A lone tryptophan on a helix is the most distinctive feature of this site, a broad aromatic face beside an acidic neighbor, bordering strands with an oily surface. The target is a DUF4258 domain-containing protein, and the binder is a nanobody. Structures and binding effects alike were computed, by scoring modelled interfaces, not measured.

Target sequence: MKVGDVVSEALDFGVDWEEAERMDQTQRGVIFSKSKGLFHVLWFDTQESSSRTDYWARSKSVRVINENR

Starting nanobody: QVQLQESGGGLVQAGGSLRLSCTYSGQTSGLKFLGWFRQAPGKERETVATINIGNGRTQYADAVKGRFTISRDNAKDTVYLEMNSLKPEDTAVYYCASVSLLSSSSATLNWGQGTQVTVSS

Numbering runs straight along each chain, not by an antibody scheme. The tryptophan is the target's Trp17 and its neighbor Glu21. In the starting model, CDR3 of the binder covered both: Ser105 sat against Trp17 and Ser104 hydrogen-bonded to Glu21. Binder Phe33, in CDR1, packed on target Leu42 and Phe44. In CDR2, Asn52 and Arg57 held target Gln47, while framework Thr47 hydrogen-bonded to the backbone of target Phe32. This starting design was the first template.

## Trial 1: F33K/S105K/S106A

Following F33K/S105K/S106A, this candidate was predicted to bind the target more weakly. The template had Phe33 on target Leu42 and Phe44, Ser105 on Trp17, and Ser106 only grazing Ile65. No reliable model of the new contacts emerged. Lys33 may have been costly, since it put a charge where an aromatic ring had met oily residues, but the three substitutions were not separated. The template stayed as it was.

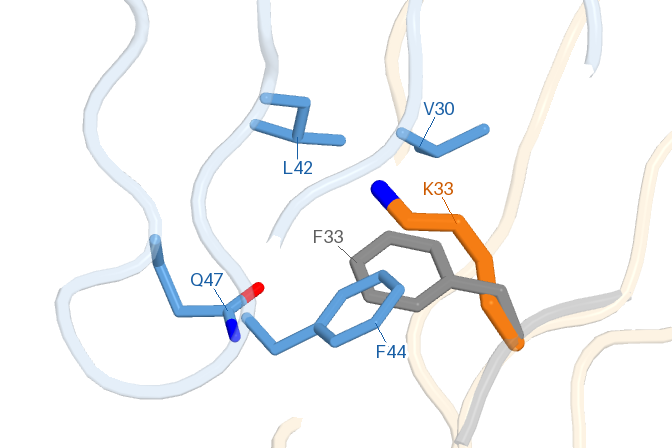
Close-up of F33K laid onto the earlier design's pose, with the old side chain gray, the new one orange, and target Val30, Leu42, Phe44 and Gln47 blue. These views use one predicted model apiece and draw its polar contacts as dashes; the discussion ignores those that don't recur across predictions.

## Trial 2: F33I

The short version for F33I: likely no change in binding. Ile33 kept contact with target Phe44 and touched Gln47, but left Leu42. The modelled pose shifted: binder Phe37 moved from target Val3 to Phe32, and Thr47 lost its hydrogen bond to the Phe32 backbone. Ile33 was still hydrophobic, which may be why the candidate held level. Without a gain, it did not replace the template.

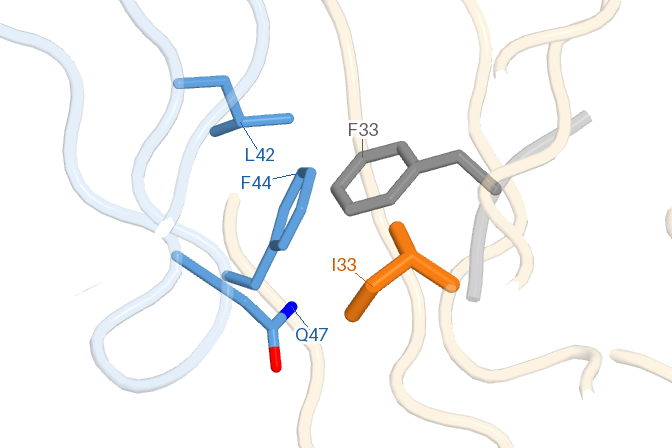
Close-up of F33I, with target Leu42, Phe44 and Gln47.

## Trial 3: F33M/L101H

The model suggested that F33M/L101H left affinity for the target lower than before. In the template, Phe33 packed on target Leu42 and Phe44, and Leu101, in CDR3, packed on Arg28 and Phe44. The new arrangement could not be modelled with confidence, so the contacts do not say which substitution did the harm. The template was retained.

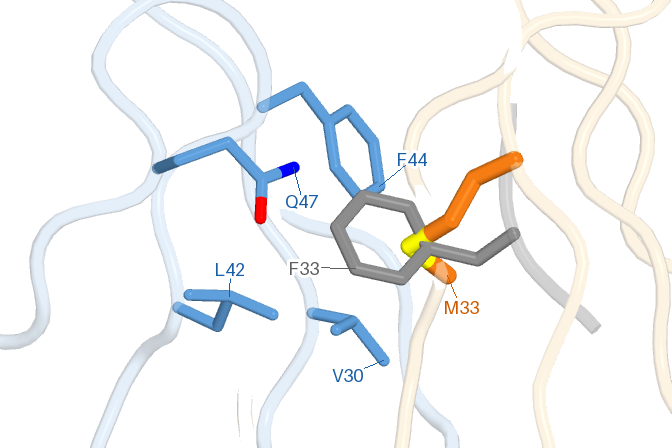
Close-up of F33M, with target Val30, Leu42, Phe44 and Gln47.

## Trial 4: S104E/S106I

Following S104E/S106I, the candidate was expected to bind the target less strongly. Ser104 had hydrogen-bonded to target Glu21, while Ser106 had little more than a glancing contact with Ile65. The replacement contacts were too uncertain to read. Glu104 would have brought a negative charge toward the negative Glu21, a plausible cost, though Ile106 may have contributed. Neither substitution was carried forward.

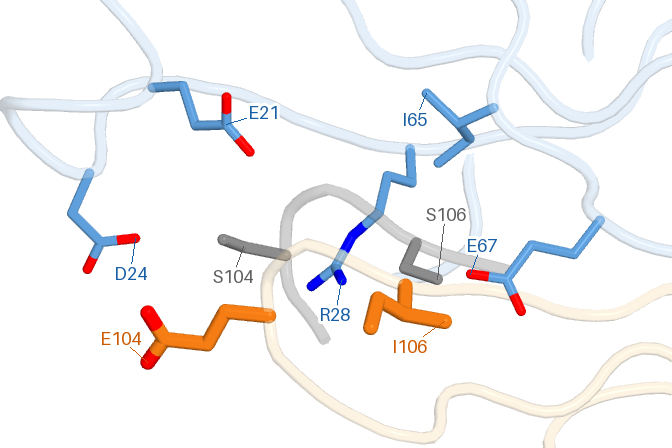
Close-up of S104E and S106I, with target Glu21, Asp24, Arg28, Ile65 and Glu67.

## Trial 5: S105F

The short version for S105F: likely worse binding. Ser105 had rested on target Trp17, and an aromatic partner for that ring might have looked attractive. No trustworthy pose was obtained for Phe105. Its much greater bulk may simply not have fitted where a serine had sat. Ser105 remained in the template.

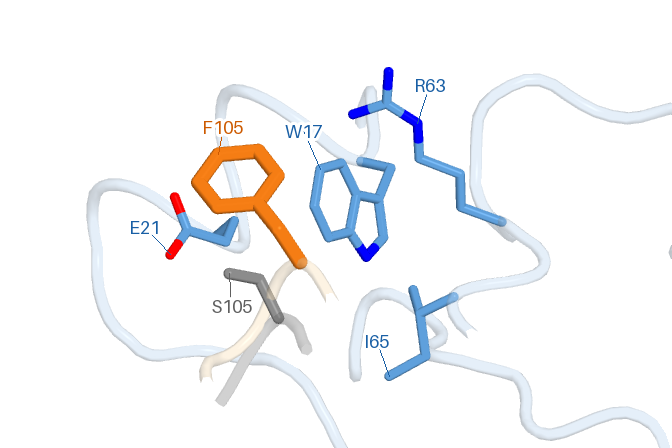
Close-up of S105F, with target Trp17, Glu21, Arg63 and Ile65.

## Trial 6: R57S/S104T/S106L

The model suggested that R57S/S104T/S106L reduced affinity for the target. Arg57, in CDR2, had packed on target Gln47 and hydrogen-bonded to its backbone through its side chain; Ser104 had bonded to Glu21, and Ser106 had brushed Ile65. The new interface was not resolved reliably. Ser57 is much shorter than arginine and may have failed to reach Gln47, but the other two changes cannot be excluded. The template did not change.

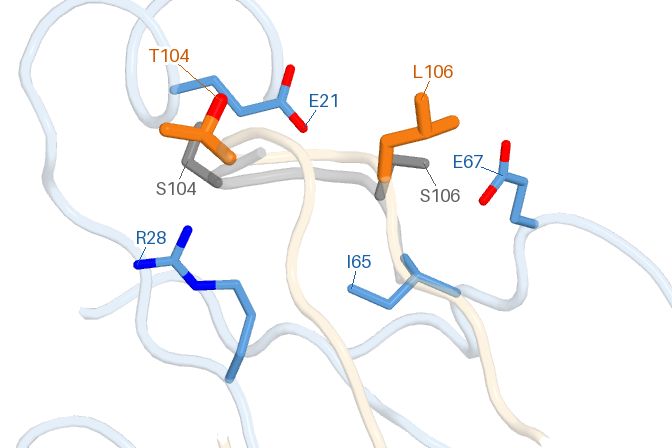
Close-up of S104T and S106L, with target Glu21, Arg28, Ile65 and Glu67.

## Trial 7: N55E/S104L/S105I

Following N55E/S104L/S105I, weaker binding to the target was predicted. Asn55 had made only marginal contact with target Gln47, whereas Ser104 bonded to Glu21 and Ser105 sat on Trp17. The model of the new contacts was not dependable. Leu104 has no side-chain group to hydrogen-bond with Glu21, which may have mattered, but the effects remain entangled. All three substitutions were dropped.

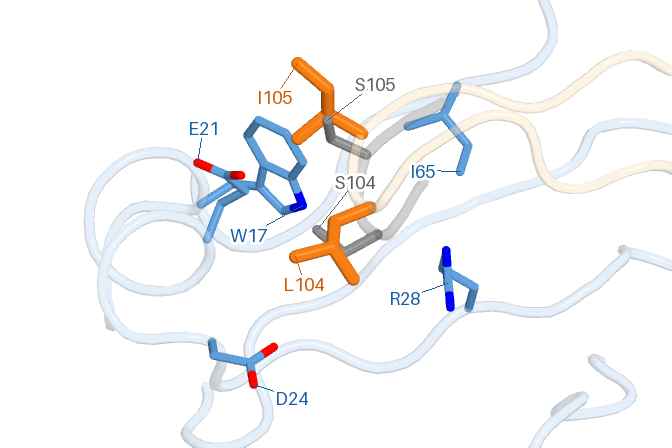
Close-up of S105I and S104L, with target Trp17, Glu21, Asp24, Arg28 and Ile65.

## Trial 8: L101E/S104L/L109H

The short version for L101E/S104L/L109H: likely worse binding. The template's Leu101 packed on target Arg28 and Phe44, Ser104 bonded to Glu21, and Leu109 packed on Gly4. With no secure pose for the candidate, its contacts cannot explain the loss or assign it to one of the three positions. The template stood.

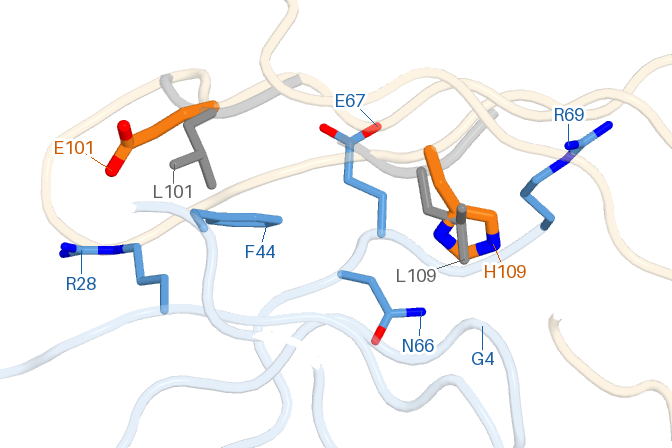
Close-up of L109H and L101E, with target Gly4, Arg28, Phe44, Asn66, Glu67 and Arg69.

## Trial 9: R57M/S104P/L109P

The model suggested that R57M/S104P/L109P left affinity for the target below the template's. Arg57 had held Gln47, Ser104 had held Glu21, and Leu109 had packed on Gly4. The altered interface was not modelled convincingly. Neither Met57 nor Pro104 could readily replace the lost side-chain hydrogen bonds, a possible reason, although L109P was also present. The template was kept.

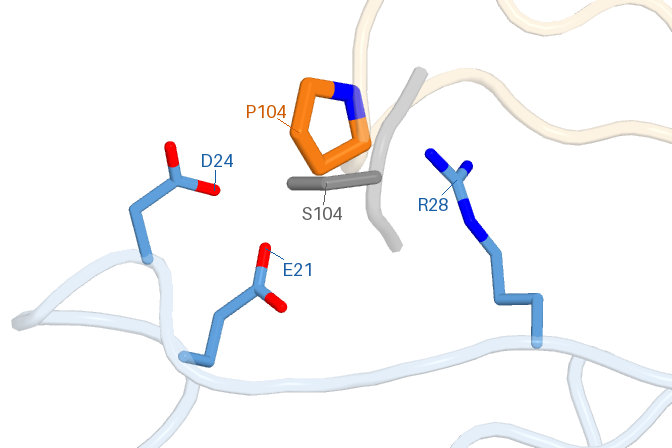
Close-up of S104P, with target Glu21, Asp24 and Arg28.

## Trial 10: G30S/N52I/S106R

Following G30S/N52I/S106R, the candidate was predicted to bind the target far more strongly. Asn52 had hydrogen-bonded to target Gln47; Ile52 gave that up but packed on Leu42, Phe44 and Gln47. Arg106 formed a salt bridge with Glu67, where Ser106 had barely met Ile65. Residue 30, in CDR1, had no steady contact before or after. Oily packing and opposite charges probably helped, in unknown shares. All three substitutions entered the new template.

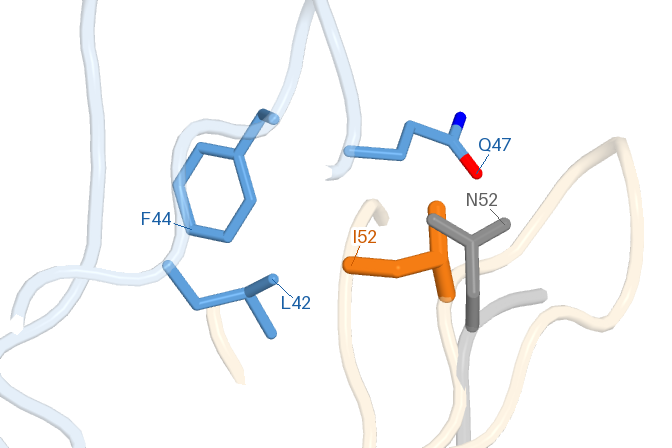
Close-up of N52I, with target Leu42, Phe44 and Gln47.

## Trial 11: R106V/A107L/L109N

The short version for R106V/A107L/L109N: likely worse binding. Val106 had no steady contact, so the salt bridge to target Glu67 vanished. Leu107 packed on Val6 and Phe44 but lost Ala107's backbone pairing with Ile65 and Glu67. Asn109 moved from Asn66 and Asn68 to Val6. The uncharged Val106 may account for part of the loss, but the trial did not isolate it. The template from trial 10 remained.

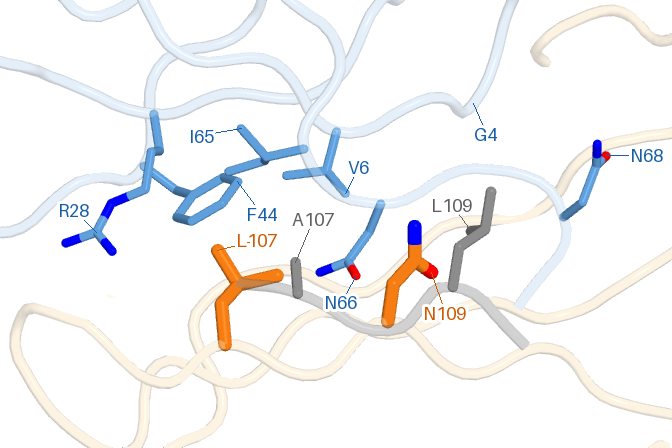
Close-up of A107L and L109N, with target Gly4, Val6, Arg28, Phe44, Ile65, Asn66 and Asn68.

## Trial 12: I52N/R106S

The model suggested that I52N/R106S left affinity for the target far lower than before. Asn52 packed only on Gln47, losing Leu42 and Phe44, and Ser106 offered Glu67 a hydrogen bond instead of a salt bridge. This candidate was the starting design plus G30S, so G30S alone probably did not supply the earlier gain. Ile52 and Arg106 both stayed in the template.

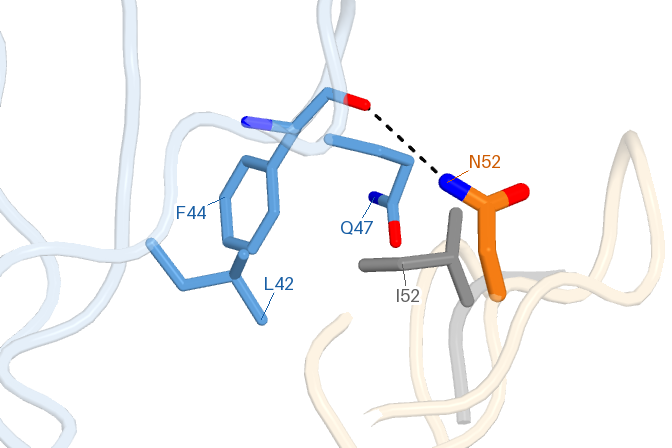
Close-up of I52N, with target Leu42, Phe44 and Gln47.

## Trial 13: I52S

Following I52S, the candidate was predicted to bind the target far more weakly. This single substitution isolated position 52. Ser52 hardly reached Gln47 and lost Leu42 and Phe44; Arg106's salt bridge to Glu67 disappeared as well. A small, polar side chain was probably a poor substitute for isoleucine against those oily residues. The template kept Ile52.

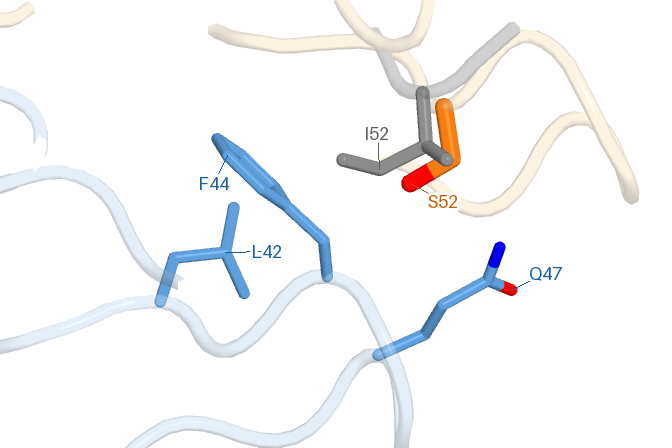
Close-up of I52S, with target Leu42, Phe44 and Gln47.

## Trial 14: K32L/L102G/R106Y

The short version for K32L/L102G/R106Y: likely much worse binding. In the template, Lys32 packed on target Phe44, Leu102 scarcely met Glu67, and Arg106 formed its salt bridge with Glu67. The candidate's own contacts were too uncertain to interpret. Tyr106 lacks the positive charge to pair with Glu67, which may be part of the answer. None of the three was adopted.

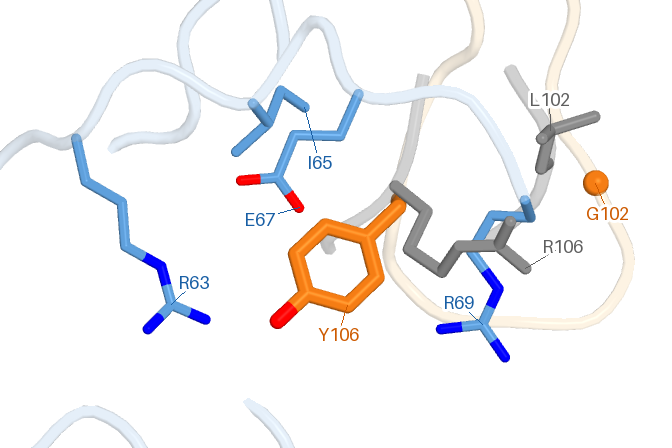
Close-up of R106Y and L102G, with target Arg63, Ile65, Glu67 and Arg69.

## Trial 15: L101E

The model suggested that L101E left affinity for the target higher than before. Leu101 had packed on Arg28 and Phe44. Glu101 gave up Phe44 but stayed against Arg28 and added a salt bridge to it, while binder Lys32 gained one with target Asp45. Pairing Arg28 with an opposite charge is the likely benefit. L101E joined the template.

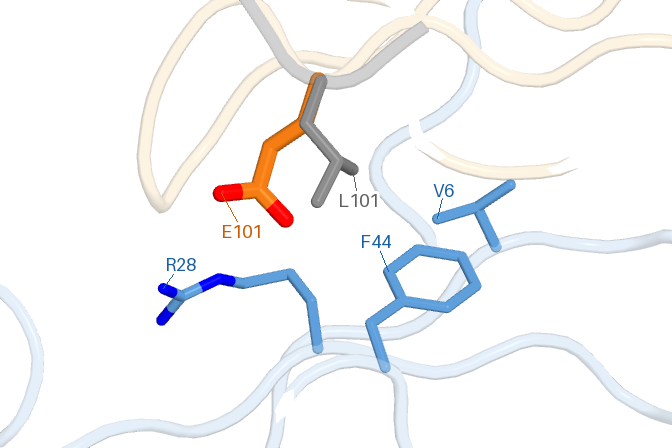
Close-up of L101E, with target Val6, Arg28 and Phe44.

## Trial 16: T50M/L109S

Following T50M/L109S, much stronger binding to the target was predicted. Met50, in CDR2, packed on Val30 and Phe32, where Thr50 had met only Phe32. Ser109 hydrogen-bonded to Asn66, and its backbone paired with Glu67 and bonded to Asn68; Leu109 had packed on Asn66. The larger hydrophobic side chain at 50 and the polar one at 109 both plausibly suited their surroundings, but their shares are unknown. Both were carried forward.

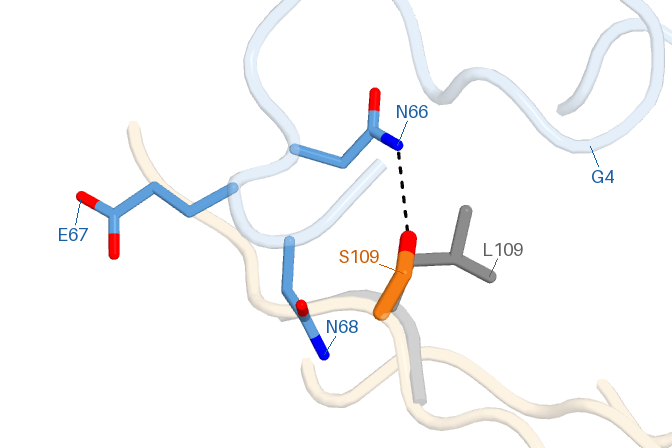
Close-up of L109S, with target Gly4, Asn66, Glu67 and Asn68.

The overall best was therefore the trial 16 candidate, carrying G30S/T50M/N52I/L101E/S106R/L109S and predicted to bind far more strongly than the starting design.

Final sequence: QVQLQESGGGLVQAGGSLRLSCTYSGQTSSLKFLGWFRQAPGKERETVAMIIIGNGRTQYADAVKGRFTISRDNAKDTVYLEMNSLKPEDTAVYYCASVSELSSSRATSNWGQGTQVTVSS

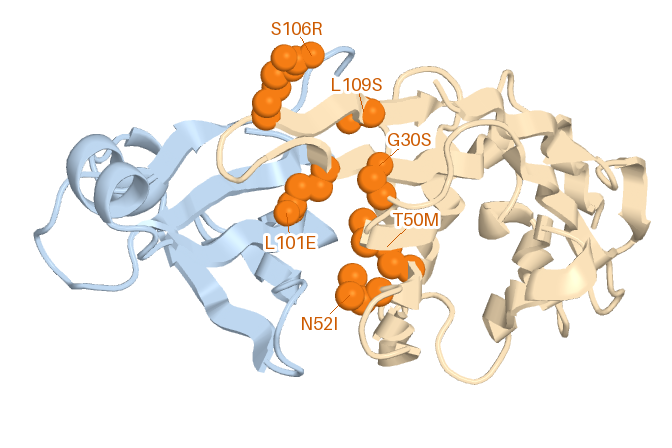
The whole final complex, with the target pale blue, the binder pale orange, and the side chains that differ from the start shown as orange spheres.

## What this target wants from a binder

The predictions favored a hydrophobic CDR2 center. Ile52 against target Leu42 and Phe44 had the clearest support, since serine alone there was far worse. Met50 on Val30 and Phe32 looked promising, though it was tested only alongside L109S. At position 33, phenylalanine and isoleucine ranked level; lysine and methionine appeared only in weaker combinations.

In CDR3, charge was best matched to the target: Glu101 to Arg28, supported by a single substitution, and Arg106 to Glu67, where every replacement came with other changes. Ser109 suited the polar edge at Asn66, again with shared credit.

The predictions also favored keeping Ser105 small beside Trp17, as phenylalanine alone was worse. Retaining Ser104 near Glu21 and Arg57 near Gln47 seems prudent, though neither was tested alone. The main things to avoid are polar replacements for Ile52 and bulk at 105; losing the charge at 106 is a more tentative warning.